# Redesigning a small binder for ribosomal protein uL10, one swap at a time

The target is uL10, a bacterial protein of the large ribosomal subunit, where it helps anchor the ribosomal stalk. The sequence used here may be only one domain of it. The binder is a 63-residue miniprotein built mainly from two helices.

Every structure and every verdict below is a prediction model's opinion of the interface; nothing was measured at a bench.

Target sequence: MPISRAKKGEIVERLKKMFKNAKSLVFVNFHGLNVANATQMRQALKGEGVSYTVAKKTLTKRALAEEGFEGAEPSLGGELALAWGEDMIAPARGIYSFHKKWPESLKITGGIFEGRFMTAAEMAEVAQIPTLDVLRGKFVNILNSPIQRLVIGLNEISKIK

Starting binder sequence: SEEEVKRQEANIEQDKKDLRLVLKYMSYYAGEESQKELDAIFEGAFEFLDFMDPPLVFVFSLQ

The predicted pose of the binder on its target:
């Protein structure tokens, strides 16, 4: 069905508003994803505060050009969807978890993060950023290592006298 | 020994790199006020690693 010029303008403006308001956004290729699985994914993402919508490539490219993000715009091939939210990590983490379930039907093609374009690989890395609890553990472990080396050194001194 | 000093220098440099990455990741979770506290904590952590610099650790290892 053809879309009027006025309707295309409305869609582009909505996309621009979405790009401006989202802290993190993922470009998704969903070729071959059936309706039942897409519905399941959309509901799970909504529960995590992640919105998911299908978008036309031409209108998305137009909106992206008008927003002026830094970096190289990713190649938007195939069937395009957008996943976004207020959380820096949740959109990437959510889509990546479903990509692992459906590796042939759902793929990350890139994204927008920290005001710049991201490659698929960069967004996959964001999706794998540890939880805060895990990061706290890593912090403690980093500082504990030199303390343990000091304790070992002092223990060796006590054996000598 | 020179080998032990080299090993300790590499360990501290790796610890600093790991710490920078952890700070980067934790900053994605922090709010504006939490960021100030996070920066202060990590500043102290980097100062601690500088204190554990190979010359000081080497001196302890030799004793």
């Amino acid at each position: 069905m053809p879309i009027s010029r006025a309707k295309k303008g409305e869609i582009v403006e909505r996309l621009k508003k979405m790009f401006k308001n989202a802290k993190s956004l993922v470009f998704v290729n969903f070729h071959g994803l059936n309706v039942a699985n897409a519905t399941q994914m959309r509901q799970a993402l909504k529960g995590e505060g992640v919105s998911y919508t299908v978008a036309k490539k031409t209108l998305t490219k137009r909106a992206l050009a008008e927003e002026g993000f830094e970096g190289a715009e990713p190649s938007l091939g195939g069937e395009l969807a957008l996943a976004w939210g207020e959380d820096m990590i949740a959109p990437a983490r959510g889509i990546y978890s479903f990509h692992k379930k459906w590796p042939e039907s759902l793929k990350i093609t890139g994204g927008i993060f920290e005001g710049r374009f991201m490659t698929a690989a960069e967004m996959a890395e964001v999706a794998q950023i540890p939880t805060l609890d895990v990061l706290r553990g890593k912090f403690v472990n980093i500082l504990n290592s030199p303390i343990q080396r000091l304790v070992i050194g002092l223990n060796e001194i006590s054996k000598i006298k | 020994s020179e080998e032990e000093v080299k090993r300790q220098e590499a360990n501290i440099e790796q610890d600093k790199k790991d710490l920078r990455l952890v700070l980067k990741y934790m900053s994605y979770y922090a709010g504006e006020e939490s960021q100030k506290e996070l920066d202060a904590i990590f500043e102290g952590a980097f100062e601690f690693l500088d204190f554990m610099d190979p010359p000081l650790v080497f001196v302890f290892s030799l004793q």

## The site

The binder sits mostly against target helices. Target residues Phe139, Ile142, Leu143 and Ile147 offer a greasy surface, while target Arg149 adds a positive charge. Nearby loops contribute Ile129, Pro130 and Thr131, with Phe113 on a neighboring strand.

Binder helix 1 runs from Gln8 and Asp15, both paired with target Arg149, to Tyr25, Tyr28 and Tyr29 near the target's loops. Helix 2 lays Phe42, Ala45 and Phe48 along the greasy stretch. This starting design is the first incumbent. Each mutant is compared with the incumbent of the moment and replaces it only if predicted to be better.

## p.Tyr28Phe

Binder Tyr28, on helix 1, touches target Met88, Ile89, Phe113, Glu114 and Ile129, and hydrogen-bonds to Glu114. The swap keeps the ring and removes the hydroxyl. Is the p.Tyr28Phe variant a weaker or stronger partner for the target?

Weaker, it appears from the prediction. Phe28 keeps only Phe113 and Ile129. Binder Lys24 gains a salt bridge with target Glu125, but that doesn't rescue the result. The missing hydroxyl, and the hydrogen bond that went with it, is the likely cost. The incumbent stays.

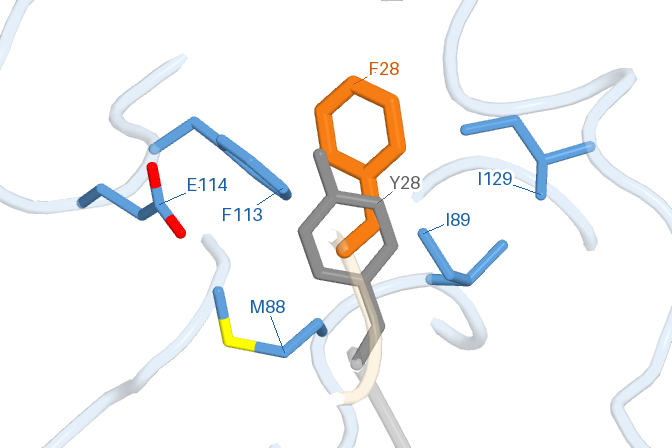
Close-up of p.Tyr28Phe, with the old side chain in gray, the new one in orange, and target residues Met88, Ile89, Phe113, Glu114 and Ile129 in blue. These views use one predicted model apiece and draw its polar contacts as dashes; a bond that most other predictions lack is treated as absent in the text.

## p.Met26Leu

Binder Met26, on helix 1, lies against target Leu132, Leu135 and Arg136. Leucine is also greasy, but shorter and branched. Does p.Met26Leu disrupt the binder's association with the target?

Yes, the predicted association is disrupted. Leu26 still meets Leu135 but loses Leu132 and Arg136. Methionine's longer side chain probably covers more of this surface. The incumbent stays.

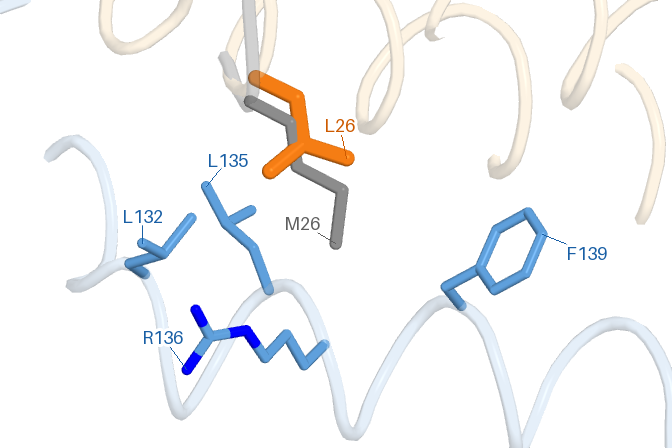
Close-up of p.Met26Leu near target residues Leu132, Leu135, Arg136 and Phe139.

## p.Leu19Pro

Binder Leu19, in the middle of helix 1, nestles against target Phe139 and Ile142. Would p.Leu19Pro be a step backward for this binder?

Yes, predicted binding worsens greatly. The model no longer places the mutant on the target with any confidence, so there are no new contacts to read. Proline tends to break or kink a helix, which may be reason enough. The incumbent stays.

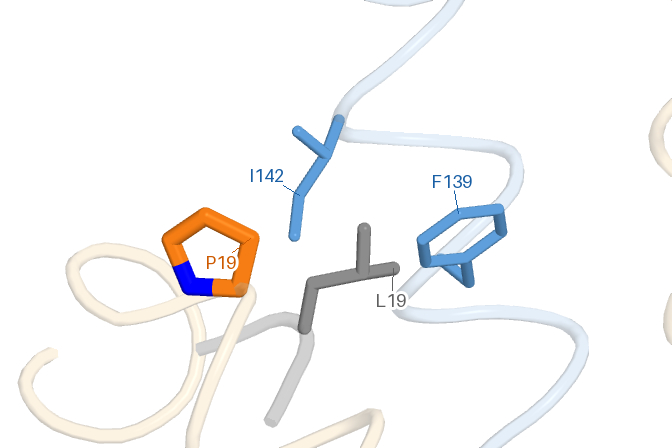
Close-up of p.Leu19Pro near target residues Phe139 and Ile142.

## p.Tyr29Leu

Binder Tyr29, on helix 1, does several jobs. It touches target Ile89, Thr131, Leu132 and Leu135, and its side chain hydrogen-bonds to both Arg93 and the backbone of Pro130. Leucine could offer only greasy contact. After p.Tyr29Leu, does the binder bind the target more or less avidly?

Far less avidly, the model predicts, and it offers no trustworthy placement for the mutant. Leucine has neither the ring nor the hydroxyl, so losing both hydrogen bonds is a plausible cause. The incumbent stays.

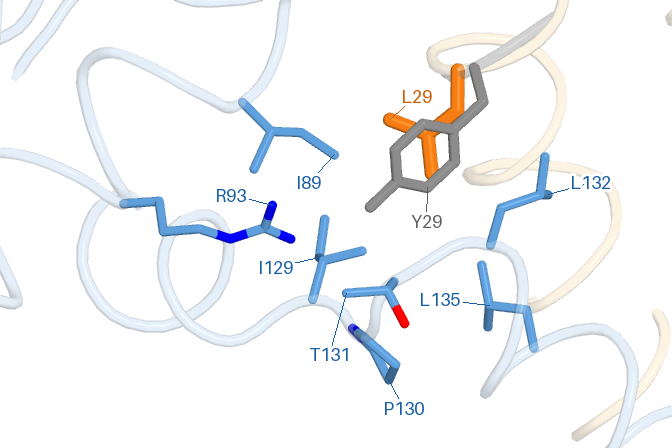
Close-up of p.Tyr29Leu, the variant laid onto the earlier design's pose, with target residues Ile89, Arg93, Ile129, Pro130, Thr131, Leu132 and Leu135.

## p.Leu19Thr

Back to binder Leu19 and its two greasy neighbors on the target, Phe139 and Ile142. This swap brings a smaller side chain with a hydroxyl. I would like to ask, if you don't mind, whether p.Leu19Thr is bad news for the binding of the binder.

Yes, it's very bad news, as predicted. Again the model can't settle on a pose. Threonine is smaller and more polar than leucine, so it probably suits this greasy spot poorly. The incumbent stays.

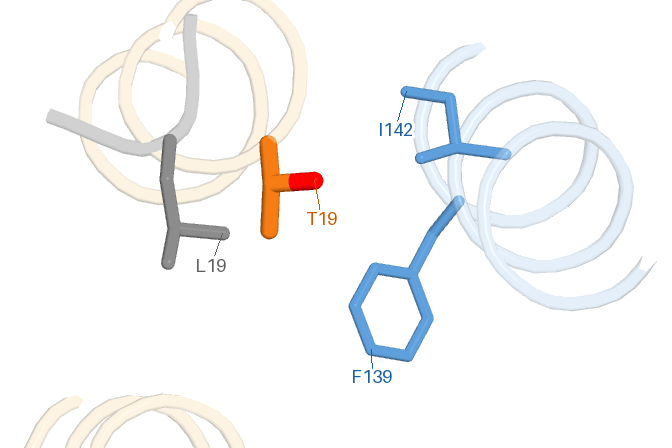
Close-up of p.Leu19Thr near target residues Phe139 and Ile142.

## p.Ala45Ile

Binder Ala45, on helix 2, is a small residue set against target Phe139 and Leu143. Isoleucine would add greasy bulk beside greasy neighbors. Is p.Ala45Ile a gain-of-affinity substitution?

No, it sharply reduces predicted affinity, and the binding pose becomes unreliable. One reading is that the helices sit too close here to admit a larger side chain. Without a dependable pose, that remains a guess. The incumbent stays.

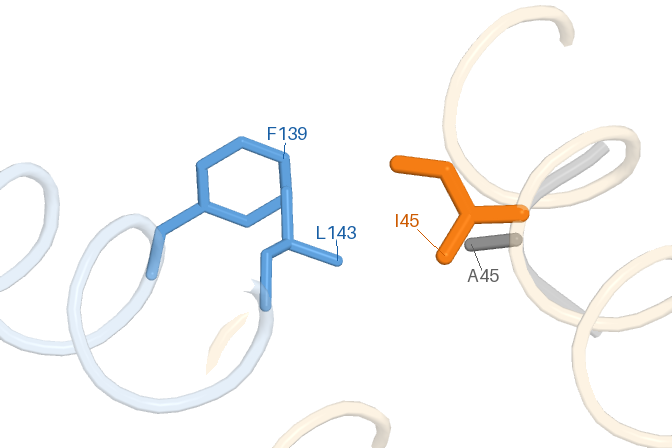
Close-up of p.Ala45Ile near target residues Phe139 and Leu143.

## p.Leu19Glu

Now binder Leu19 is exchanged for a charged residue, still facing target Phe139 and Ile142. Is the p.Leu19Glu variant a weaker or stronger partner for the target?

Much weaker, by the model's prediction, with no reliable pose. A negative charge is costly to bury against greasy side chains, which probably counts against glutamate here. The incumbent stays.

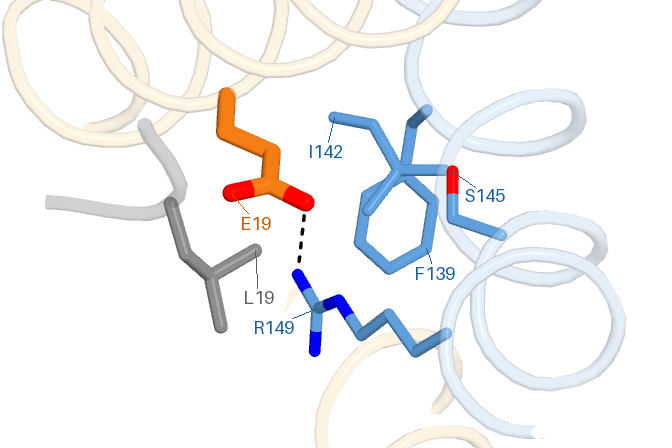
Close-up of p.Leu19Glu near target residues Phe139, Ile142, Ser145 and Arg149.

## p.Leu19Ile

The gentlest swap at this position exchanges binder Leu19, the neighbor of target Phe139 and Ile142, for a residue of the same size and similar greasiness. Only the branching differs. Does p.Leu19Ile disrupt the binder's association with the target?

Yes, the predicted association is badly disrupted, and the pose is once more uncertain. Size and polarity can't explain this one. Leucine's particular shape may matter, but there are no dependable contacts to confirm it. The incumbent stays.

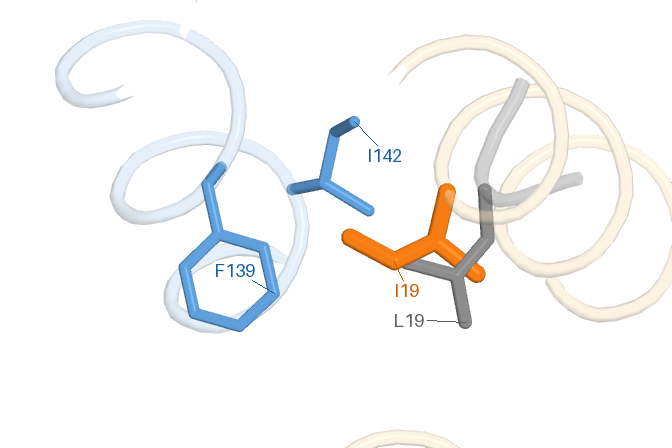
Close-up of p.Leu19Ile near target residues Phe139 and Ile142.

## p.Glu4Lys

Binder Glu4 lies near the start of helix 1, the last of three glutamates in a row, and has no lasting contact with the target. The swap reverses its charge. Would p.Glu4Lys be a step backward for this binder?

No, a step forward, according to the prediction. Yet Lys4 makes no steady target contact either, so the interface doesn't explain the gain. Breaking up a run of negative charges may help the binder itself, though that is conjecture. p.Glu4Lys is carried forward in the new incumbent.

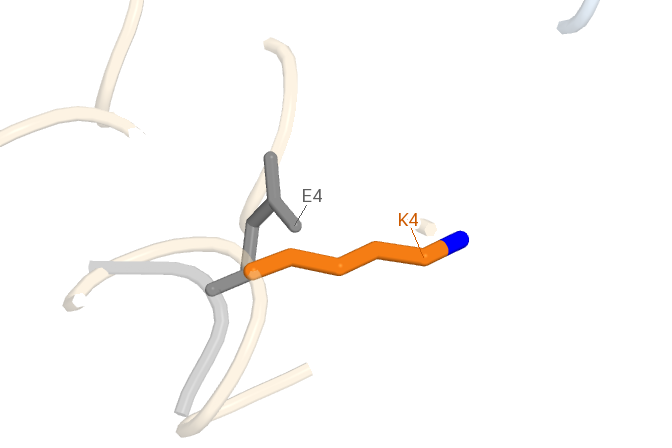
Close-up of p.Glu4Lys, with no target residue close enough to be drawn.

## p.Phe60Tyr

Binder Phe60, near the end of helix 2, has no steady partner on the target. The swap adds a hydroxyl to its ring. After p.Phe60Tyr, does the binder bind the target more or less avidly?

Apparently neither; predicted binding looks about the same. Tyr60 only grazes target Arg149, a contact seemingly too slight to matter. The incumbent, with Phe60, stays.

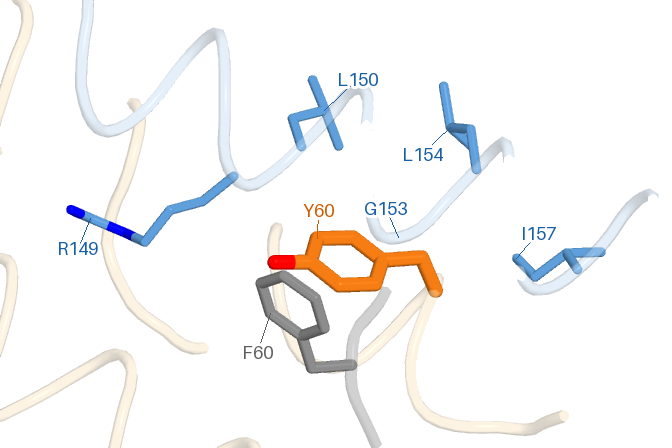
Close-up of p.Phe60Tyr, the old binder laid onto the new pose, with target residues Arg149, Leu150, Gly153, Leu154 and Ile157.

## p.Phe48Val

Binder Phe48, on helix 2, covers target Leu143 and Ile147. Valine is greasy too, but much smaller. I would like to ask, if I may, whether p.Phe48Val is bad news for the binding of the binder.

Yes, the prediction is bad news. Val48 keeps no steady contact with the target. It is probably too small to fill the space that the phenylalanine ring occupied. The incumbent stays.

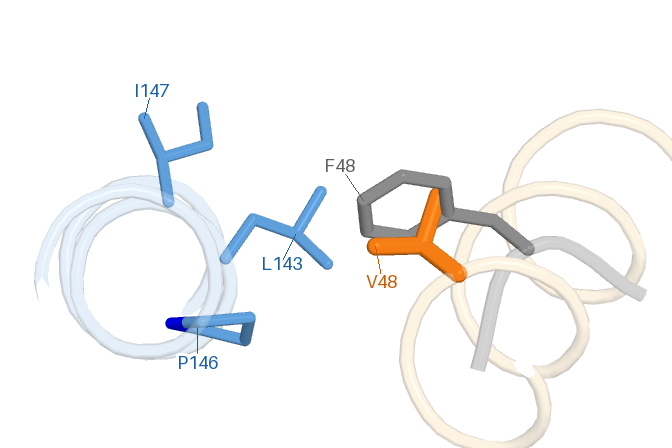
Close-up of p.Phe48Val near target residues Leu143, Pro146 and Ile147.

## p.Asn11Leu

Binder Asn11, on helix 1, rests against target Arg149. The swap replaces a polar side chain with a greasy one. Is p.Asn11Leu a gain-of-affinity substitution?

Yes, predicted affinity improves. Leu11 still rests against Arg149, while new contacts appear at the far end of helix 2: binder Leu56 meets Arg149, and binder Val59 reaches target Leu154 and Ile157. The greasier residue may favor this fuller arrangement, although the contacts can't prove what drives it. p.Asn11Leu joins p.Glu4Lys in the new incumbent.

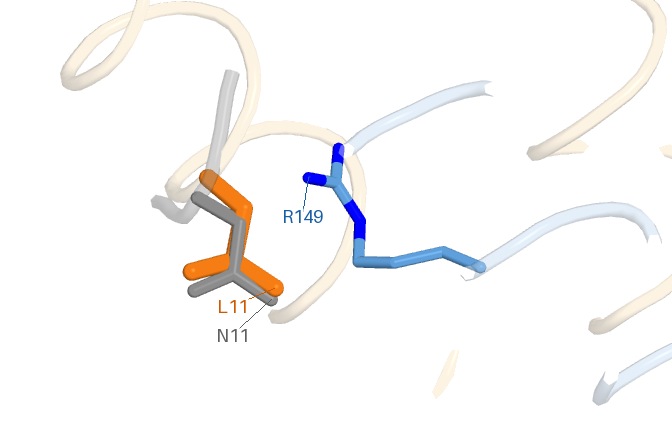
Close-up of p.Asn11Leu near target residue Arg149.

## p.Leu56Tyr

In this incumbent, binder Leu56 on helix 2 touches target Pro146, Arg149 and Leu150. Tyrosine is larger and carries a hydroxyl. Is the p.Leu56Tyr variant a weaker or stronger partner for the target?

Weaker, the model predicts. Tyr56 finds no steady contact, and neighboring binder Val59 loses target Leu150, Gly153 and Leu154. The bulkier ring probably doesn't fit where leucine did. The incumbent stays.

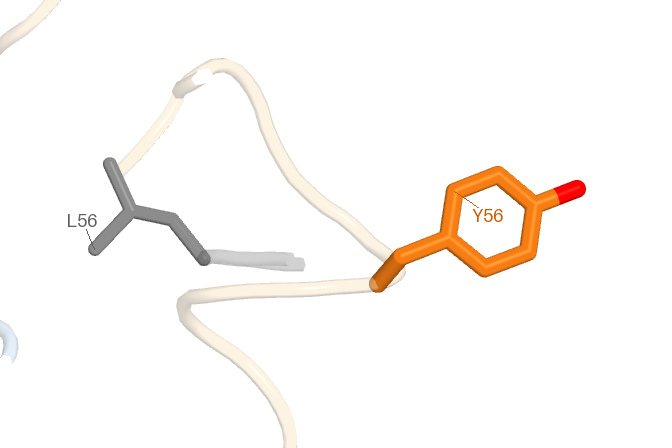
Close-up of p.Leu56Tyr, the old binder laid onto the new pose, with no target residue close enough to be drawn.

## p.Val59Asn

Binder Val59, one turn further along helix 2, touches target Leu150, Gly153, Leu154 and Ile157. Asparagine is similar in size but polar. Does p.Val59Asn disrupt the binder's association with the target?

Yes, the predicted association is disrupted. Asn59 holds none of those contacts steadily, and binder Leu56 loses Pro146, Arg149 and Leu150 as well. A polar side chain is likely a poor match for this largely greasy patch. The incumbent stays.

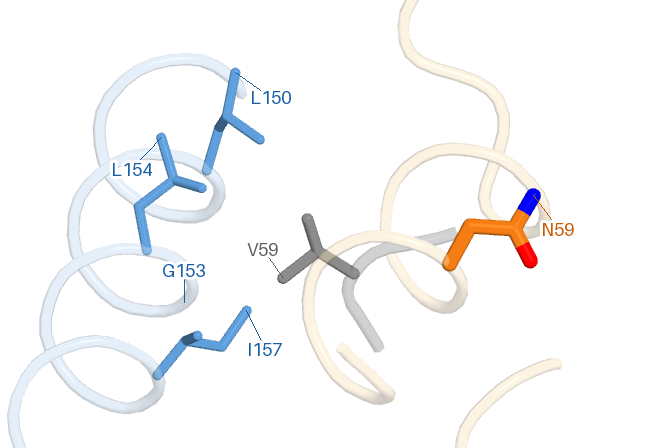
Close-up of p.Val59Asn near target residues Leu150, Gly153, Leu154 and Ile157.

## p.Tyr28Ile

Binder Tyr28 still touches target Met88, Ile89, Phe113, Glu114 and Ile129, though its hydrogen bond to Glu114 is not seen in this incumbent. The swap removes ring and hydroxyl together. Would p.Tyr28Ile be a step backward for this binder?

Yes, predicted binding worsens. Ile28 keeps only Phe113 and Ile129, the same pair that phenylalanine kept. Binder Tyr29 also loses its hydrogen bond to target Arg93. Binder Val22 gains Lys138 and binder Lys24 gains a salt bridge with Glu125, without making up the difference. Neither replacement has tyrosine's hydroxyl, which may be what both miss. The incumbent stays.

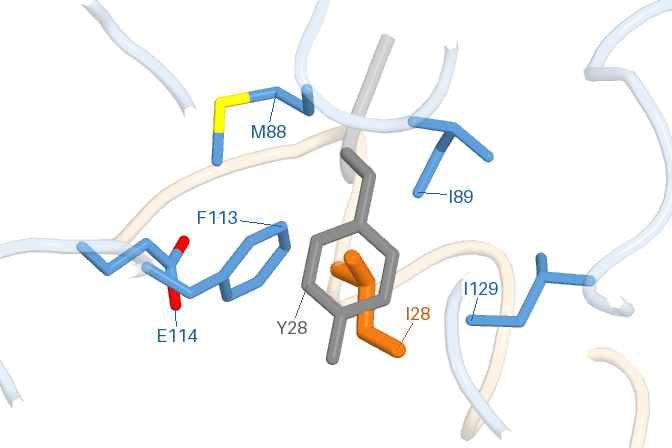
Close-up of p.Tyr28Ile near target residues Met88, Ile89, Phe113, Glu114 and Ile129.

## p.Glu32Lys

Binder Glu32, at the start of helix 2, has no steady contact with the target. Like the swap at position 4, this one turns a negative charge positive. After p.Glu32Lys, does the binder bind the target more or less avidly?

Far less avidly, the model predicts. Lys32 makes no steady contact either, so the interface can't say why. The charge reversal may disturb the binder's own fold, but that is untested. The incumbent stays.

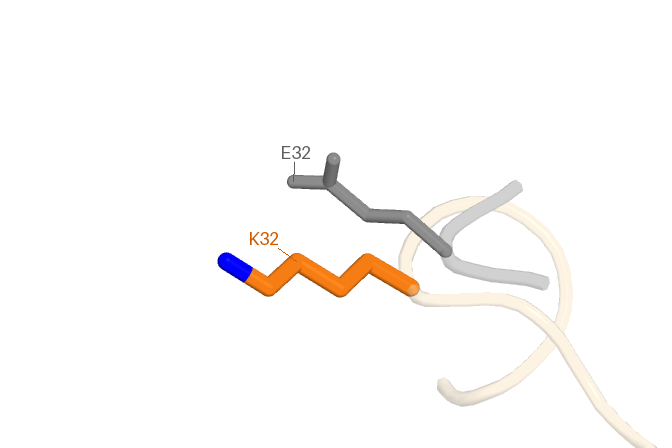
Close-up of p.Glu32Lys, with no target residue close enough to be drawn.

## p.Phe42Asp

Binder Phe42, on helix 2, presses its ring against target Phe139. The swap puts a negative charge there instead. Might I ask whether p.Phe42Asp is bad news for the binding of the binder?

Yes, very bad news, in the model's view. Asp42 has no steady contact. Binder Val22 and Leu23 now reach Phe139, and Val22 also meets Lys138, but Gln8 loses its hydrogen bond to Arg149, Met26 loses Arg136, and Leu56 loses Pro146. A small charged group is a poor substitute for a greasy ring, which probably starts the trouble. The incumbent stays.

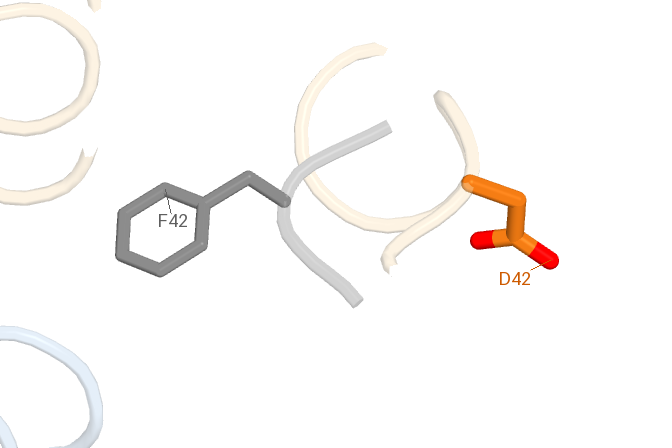
Close-up of p.Phe42Asp, the old binder laid onto the new pose, with no target residue close enough to be drawn.

## The design that remains

The overall best carries two swaps, p.Glu4Lys and p.Asn11Leu. It is predicted to be a far stronger partner than the starting design, and the model is confident of its interface.

Final binder sequence: SEEKVKRQEALIEQDKKDLRLVLKYMSYYAGEESQKELDAIFEGAFEFLDFMDPPLVFVFSLQ

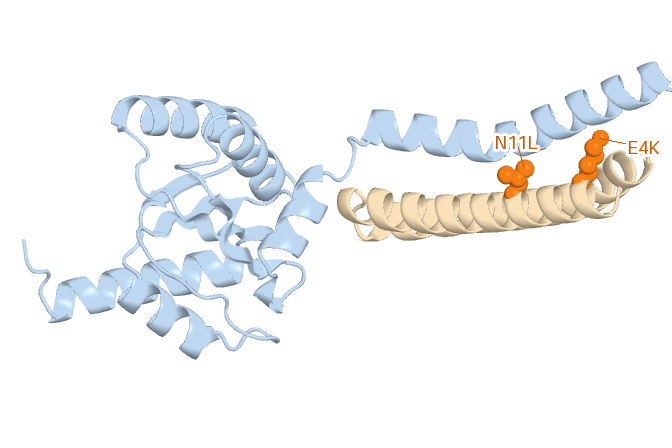
The whole final complex, with the target in pale blue, the binder in pale orange, and the side chains that differ from the start shown as orange spheres.

## What this target wants from a binder

The predictions favor a greasy face along both binder helices. On helix 1, position 19 should stay leucine: proline, threonine, glutamate and even isoleucine all fare far worse against target Phe139 and Ile142. Position 26 favors methionine's reach over leucine. On helix 2, positions 42 and 48 favor phenylalanine, against target Phe139 and against Leu143 and Ile147. Position 45 favors small alanine over isoleucine.

Near the target's loops, tyrosine is preferred at positions 28 and 29. At 28, both phenylalanine and isoleucine lose contacts. At 29, the side chain pairs greasy contact with hydrogen bonds to Arg93 and the Pro130 backbone, and leucine cannot replace those bonds.

Toward the end of helix 2, leucine at 56 and valine at 59 suit target Pro146, Leu150, Leu154 and Ile157. Tyrosine at 56 and asparagine at 59 each cost contacts at both positions. Target Arg149 accepts varied company: Gln8 and Asp15 offer polar and charged partners, while leucine at 11 is favored over asparagine.

What to avoid, then, is charge or polarity in the greasy center, extra bulk at position 45, and proline within helix 1. Charge away from the interface needs testing case by case: lysine is predicted to help at position 4 and to hurt badly at position 32, and the contacts explain neither.